# Designing a minibinder for 4a-hydroxytetrahydrobiopterin dehydratase

The target is 4a-hydroxytetrahydrobiopterin dehydratase from Flavobacteriales.

Target sequence: MSTSKGWSEEQGRLRKELNFKNFEMAVDYINKVAQLAEQHNHHPKIINTYNQVNLELWTHDENAITELDWKLAKAIDELDVNFE

Starting binder sequence: DLDELERIIRRFREQVEKNFPDKNSKAAKQLLKFIDEEEEKFRKAADGGDEEELPQPEVEFDLS

All structures and binding outcomes here are computational estimates, and none has been measured.

## Design 1: Q to N at position 56, E to R at position 58

Binder Q56 rests against target T49, while binder E58 pairs with target K45 and touches I47. What follows from shortening the first and reversing the charge of the second?

Prediction: The design is far less likely to bind, by the model, which finds no reliable placement for it. Arginine may repel target K45, though the two mutations are not separated here. The starting sequence remains the working design.

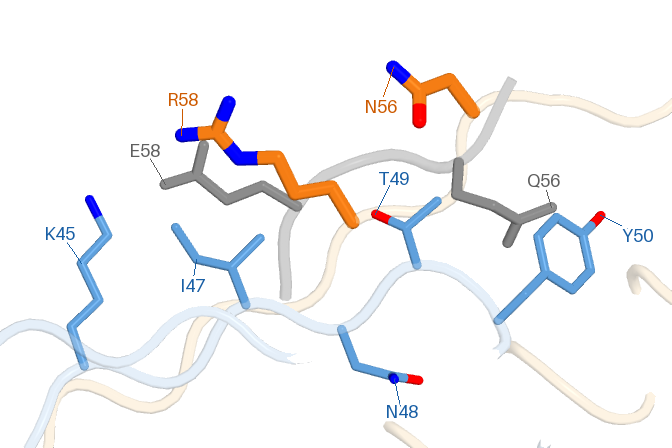
Binder E to R at position 58 and Q to N at position 56 near target K45, I47 and T49, with old side chains gray, new ones orange and target residues blue. Here and below, any dashes link polar atoms that lie close in one sampled model; only those that persist from model to model count as bonds in the text.

## Design 2: A to V at position 27, P to T at position 57, F to L at position 61

Binder A27 and P57 graze target E38 and N48, respectively. F61, in the binder's strand, lies against target I30 and I46. How does this combination fare?

Prediction: The calculation favors it, and all three mutations enter the working design. Binder V27 reaches target A34, while binder T57 stays peripheral. L61 gives up target I30 but forms a backbone hydrogen bond with I46. Better strand pairing or the added nonpolar contact could be responsible.

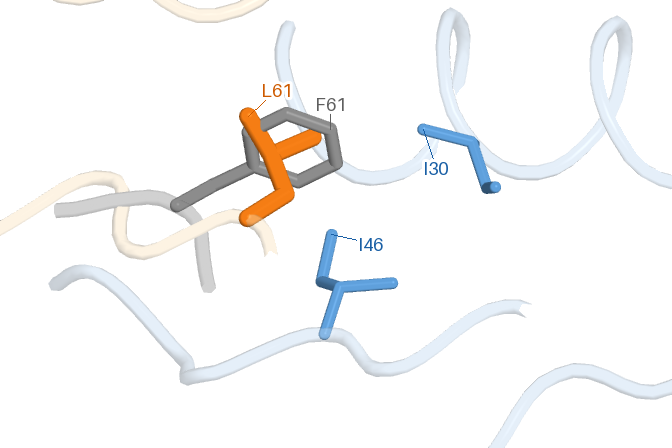
Binder F to L at position 61, with target I30 and I46.

## Design 3: R to K at position 11, E to Y at position 38, V to A at position 59

Binder R11 forms salt bridges with target E24 and D28, binder E38 touches target F23, and binder V59 pairs its backbone with target N48. Do the replacements help?

Prediction: The predicted effect is negative, so they are dropped. The salt bridges and backbone bond survive, and Y38 adds hydrogen bonds to target N48. The binder's first helix also gains contacts, but its F34 and F42 lose target V27 and Y50, respectively. That aromatic packing may outweigh the gains.

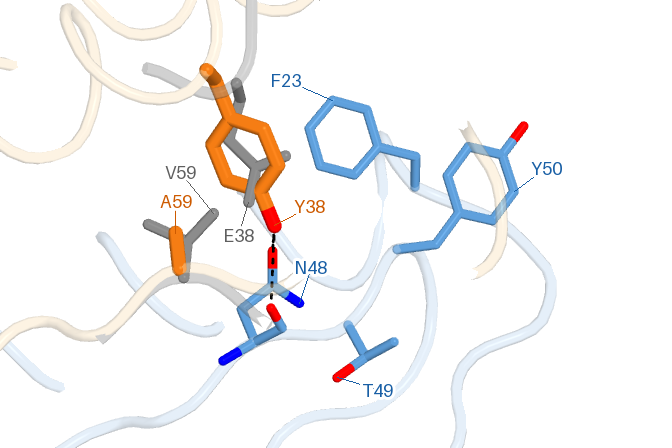
Binder E to Y at position 38 and V to A at position 59, near target F23, N48 and Y50.

## Design 4: L to S at position 31, V to P at position 59

L31, in the binder's second helix, covers target A34, and binder V59 hydrogen-bonds to the backbone of target N48. What do serine and proline do here?

Prediction: The pair is strongly disfavored by the calculation and is discarded. Both new residues only skim the target, although binder L63 gains a hydrogen bond to target H43. Proline lacks the amide hydrogen used in strand pairing, and serine offers little nonpolar surface, so either could be at fault.

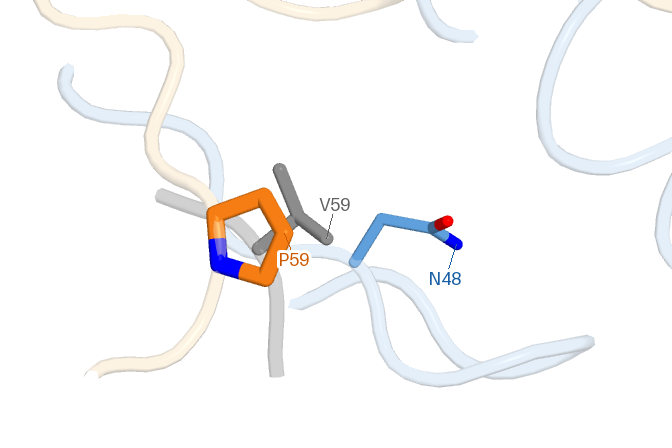
Binder V to P at position 59, beside target N48.

## Design 5: L to Y at position 31, F to Y at position 42

Binder L31 contacts target A34, and binder F42 meets the rings of target F23 and Y50. How does tyrosine suit these sites?

Prediction: By the model, binding becomes much less likely, with no dependable bound arrangement. Tyrosine may be too bulky at 31, or its hydroxyl may be hard to bury at either site. Neither mutation is kept.

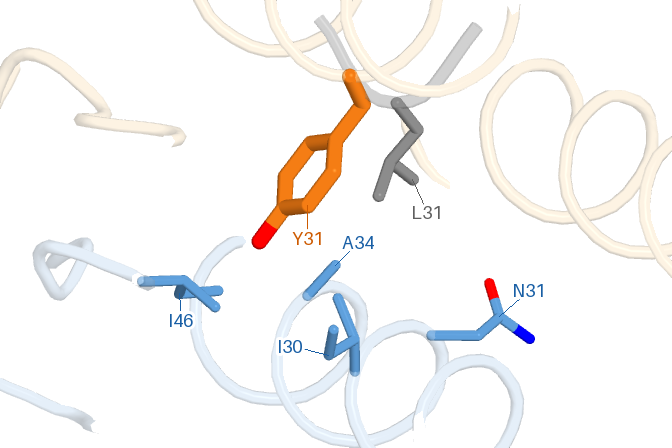
Binder L to Y at position 31, with target I30, N31, A34 and I46.

## Design 6: I to A at position 8, Q to G at position 15, Q to N at position 56

Binder I8 sits against target F23 and E24, while binder Q15 and Q56 brush target N31 and T49, respectively. What happens when all three shrink?

Prediction: The predicted effect is about neutral, and the working design stands. A8 keeps the same partners, binder L5 reaches target Y50, and binder F12 adds contacts with target I30 and N31, perhaps compensating. Since N56 is tolerated here, R58 is the likelier cause of the outcome in Design 1.

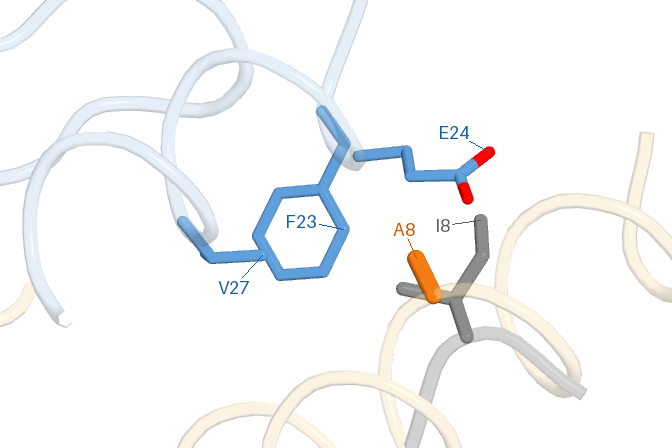
Binder I to A at position 8, with target F23, E24 and V27.

## Design 7: P to I at position 55, E to V at position 60

Binder P55 hardly reaches target Y50, and E60 in the binder's strand forms a salt bridge with target K45. What is the effect of two branched, nonpolar replacements?

Prediction: The design is more likely to bind, by the model, and both mutations are carried forward. I55 settles against target Y50, and V60 still touches target K45 without the charge pairing. The gain may come from covering the tyrosine ring, from valine's preference for strands, or from both.

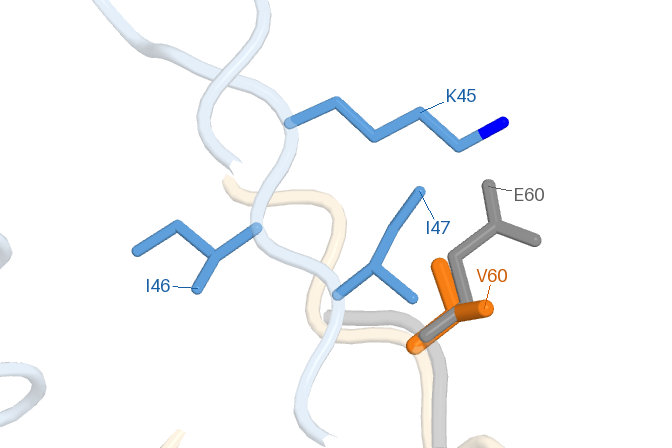
Binder E to V at position 60, alongside target K45, I46 and I47.

## Design 8: Q to T at position 56, V to M at position 59

Binder Q56 has only glancing contact with target T49, and binder V59 bonds to target N48 through the backbone. Does exchanging their side chains matter?

Prediction: The calculation shows little preference, so neither is adopted. T56 stays marginal, M59 preserves the bond, and binder I35 picks up target V27. Position 59 seems to contribute mainly through its backbone.

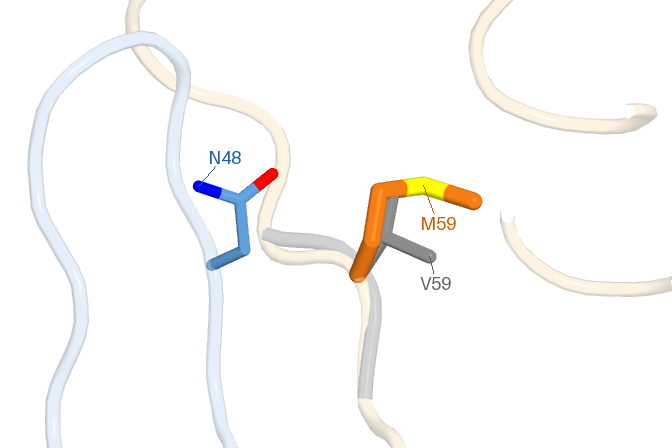
Binder V to M at position 59, beside target N48.

## Design 9: F to M at position 12

F12, in the binder's first helix, lies across target V27 and N31. How does a flexible nonpolar chain compare with the ring?

Prediction: The predicted effect is strongly negative, and F12 stays. M12 retains target V27 but loses N31, and binder F34 also loses its contact with target V27. A new contact between binder V27 and target E38 does not make up for this. The broad, rigid ring probably supports the packing around it.

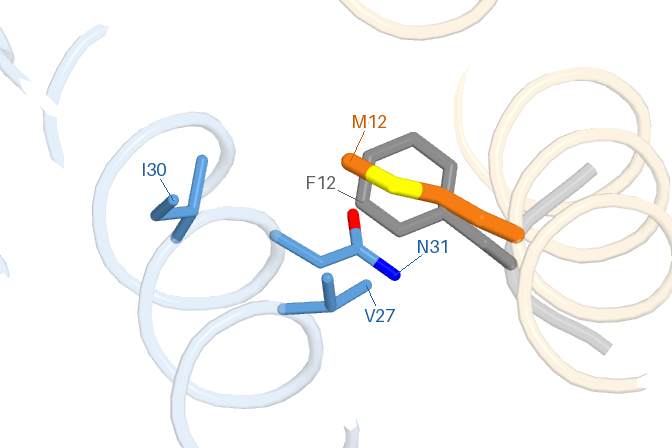
Binder F to M at position 12, with target V27, I30 and N31.

## Design 10: I to A at position 8, E to Q at position 38

Binder I8 and E38 both touch target F23, and I8 also meets target E24. What comes of trimming one and neutralizing the other?

Prediction: Binding is about as likely as before, by the model, and the working design is unchanged. Both positions keep their partners, and Q38 adds a hydrogen bond to target N48. Binder L5, F12 and D62 also gain contacts. Neither the bulk at 8 nor the charge at 38 appears essential.

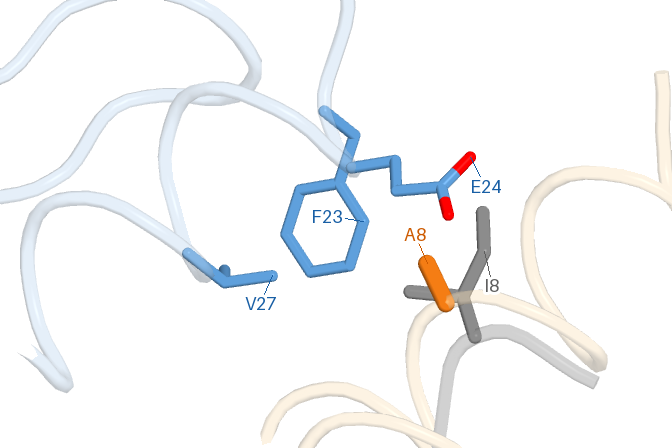
Binder I to A at position 8, near target F23, E24 and V27.

## Design 11: V to N at position 16, L to K at position 31

Binder V16 lightly contacts target N31, while binder L31 rests on target A34. How do polar side chains fare in these helical positions?

Prediction: The calculation heavily disfavors them and yields no convincing complex, so both are rejected. They may disrupt nonpolar packing at the interface or within the binder. Serine, tyrosine and lysine at 31 all accompany large predicted losses, though always alongside a second mutation.

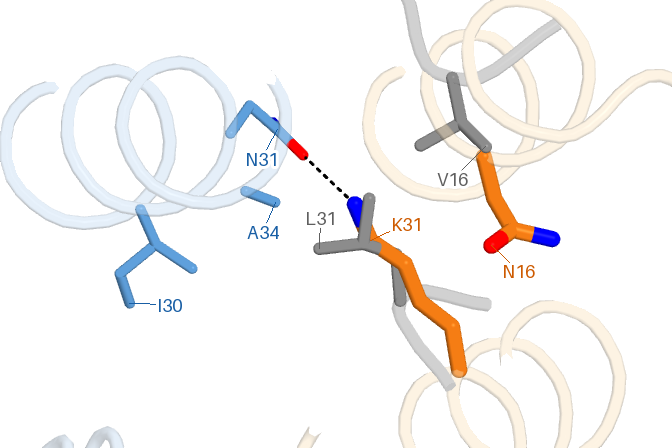
Binder L to K at position 31 and V to N at position 16, with target I30, N31 and A34.

## Design 12: E to Q at position 4, F to R at position 34

Binder E4 lies close to the like charge of target E24. Binder F34 contacts target V27, I30 and N48. What results from removing an acid and introducing a base?

Prediction: The predicted effect is large and negative, with no trustworthy placement of the binder, and the pair is set aside. Putting a charge against nonpolar target V27 and I30 is a more plausible cause than neutralizing binder E4.

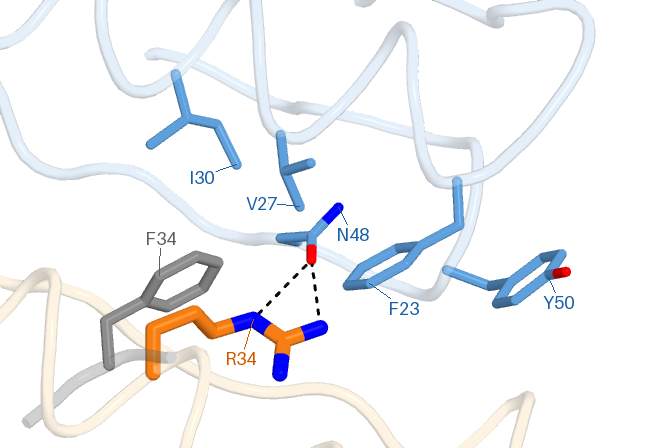
Binder F to R at position 34, among target F23, V27, I30, N48 and Y50.

## Design 13: E to M at position 4, F to V at position 12, Q to K at position 15

Along the binder's first helix, E4 neighbors target E24, F12 covers target V27 and N31, and Q15 just reaches N31. Which way does this set move the design?

Prediction: It is less likely to bind, by the model, and is not retained. M4 makes no lasting contact, and V12 touches only target V27. K15 bonds to target N31 and forms salt bridges with E24 and D28, but binder R7 loses its bridge to E24 and binder R11 its bridge to D28. As in Design 9, the missing ring is a likely cost.

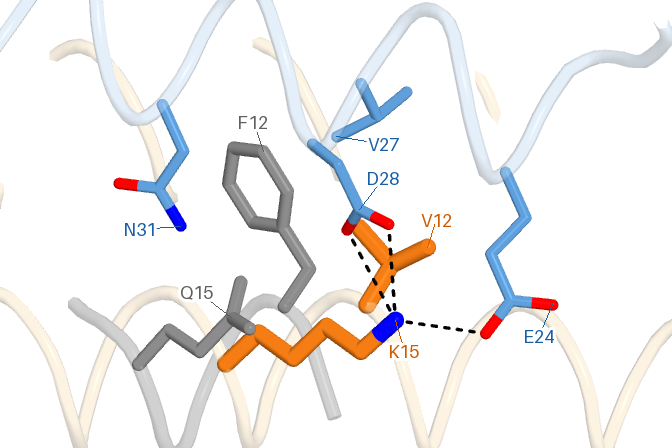
Binder F to V at position 12 and Q to K at position 15, with target E24, V27, D28 and N31.

## Design 14: S to Q at position 64

The binder's terminal S64 sits at the fringe of target H43, P44 and H60. Does a longer polar side chain make a difference?

Prediction: The calculation is essentially indifferent, and serine remains. Q64 hydrogen-bonds to target H60 and the backbone of H43. Such bonds at a chain end may do little more than replace bonds to water.

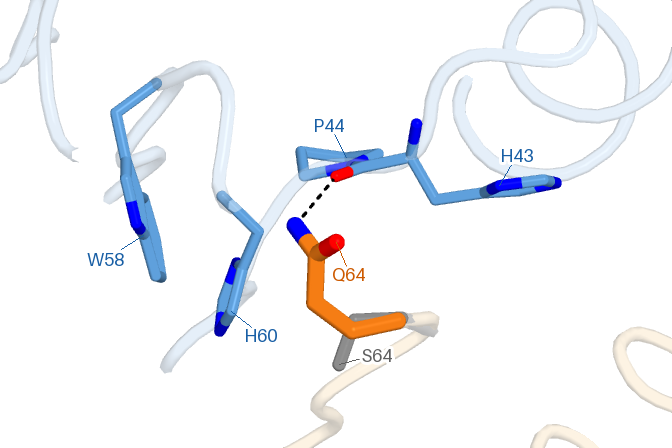
Binder S to Q at position 64, with target H43, P44, W58 and H60.

## Design 15: L to V at position 5

Binder L5, early in the first helix, makes faint contact with target F23. What does shortening it do?

Prediction: The predicted effect is negligible, and the working design keeps leucine. V5 has no consistent target partner, while binder D62 gains contact with target K45. The original touch probably contributes little.

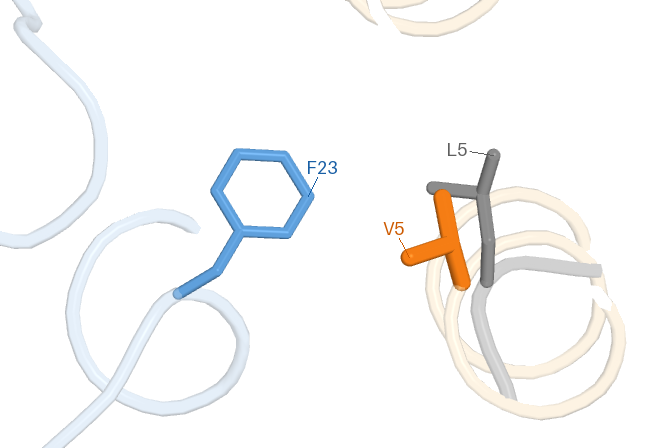
Binder L to V at position 5, near target F23.

## Design 16: E to P at position 58

In the working design, E58 occupies the loop just before the strand and leans on target I47. How does proline fare here?

Prediction: It is favored by the calculation and joins the working design. P58 itself only grazes target I47, N48 and T49. Elsewhere, binder D62 meets target K45, and the backbones of binder F12 and S64 bond to target N31 and P44, respectively. Proline may steady the entry to the strand without removing a pairing bond, as it does at 59.

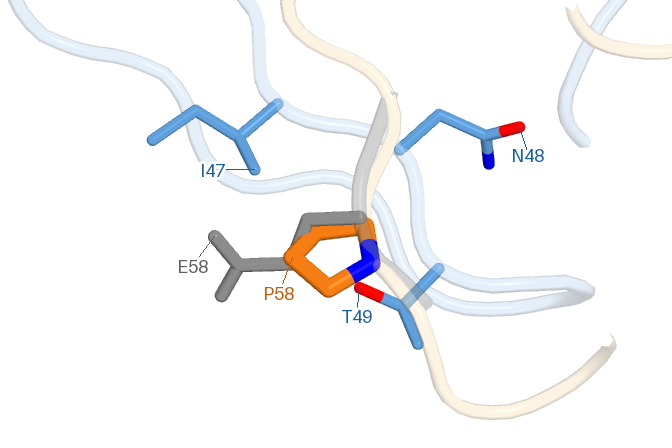
Binder E to P at position 58, beside target I47, N48 and T49.

## Design 17: N to T at position 19, E to R at position 38, V to E at position 60

Binder N19, E38 and V60 touch target Q35, F23 and K45, respectively. What happens when glutamate returns to 60 along with the two helix mutations?

Prediction: The predicted effect is negative, and none is kept. All three positions retain their partners, and E60 regains its salt bridge and touches target I47. However, binder F12 loses target N31, and binder D62 loses target K45. The cause is not isolated, but together with Design 7 this suggests that the salt bridge is dispensable.

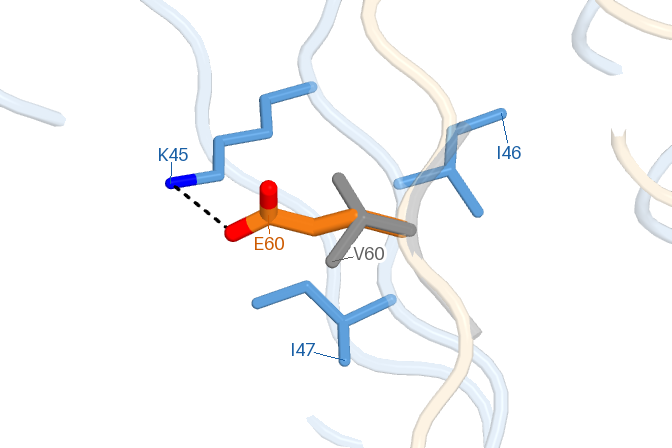
Binder V to E at position 60, alongside target K45, I46 and I47.

## Design 18: L to D at position 32, L to A at position 54

Binder L32 and L54, in the second and third helices, have no persistent contact with the target. What follows from replacing them?

Prediction: By the model, the design is more likely to bind, and both mutations are adopted. Neither new residue engages the target steadily, so the contacts do not explain the result.

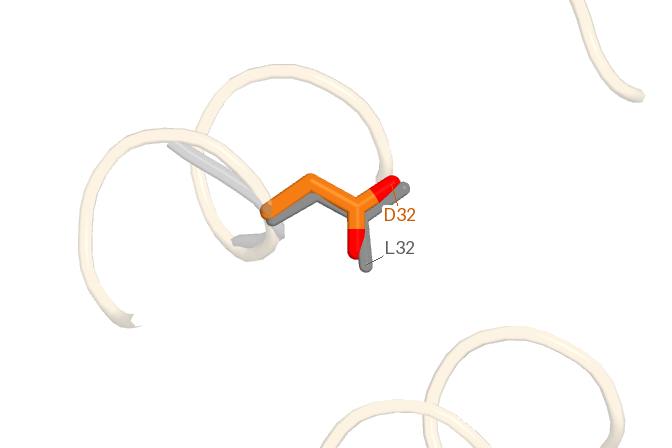
Binder L to D at position 32, with no target residue near enough to be drawn.

## The resulting binder

Design 18 is the best overall and is far more likely to bind than the start, by the model. It carries V27, D32, A54, I55, T57, P58, V60 and L61.

Final sequence: DLDELERIIRRFREQVEKNFPDKNSKVAKQLDKFIDEEEEKFRKAADGGDEEEAIQTPVVLDLS

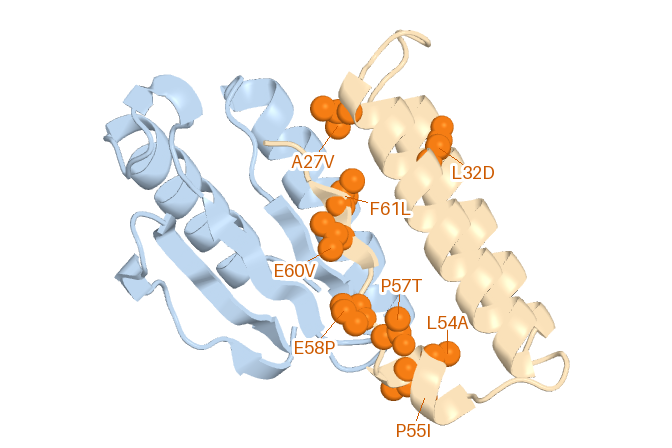
The whole final complex, with the target pale blue, the binder pale orange and side chains that differ from the start as orange spheres.

## What this target wants from a binder

The predictions favor nonpolar coverage of the target's helical face at F23, V27, I30 and A34. The clearest requirement is phenylalanine at binder position 12, where even methionine alone is strongly disfavored. Binder L31, F34 and F42 also look worth preserving, although that evidence comes from combined mutations. Binder V27 and I55 add packing on target A34 and Y50, while binder R7 and R11 supply positive charge for the acidic patch at target E24 and D28.

They also favor a binder strand whose backbone at 59 and 61 pairs with target N48 and I46. Valine or methionine serves at 59, valine at 60 and leucine at 61 belong to favored combinations, and proline at 58 helps on its own.

The calculations argue against proline at binder position 59, arginine at 58, and polar or charged replacements at 31 and 34. They give little reason to add hydrogen bonds at the edges, or to seek salt bridges at the expense of aromatic packing.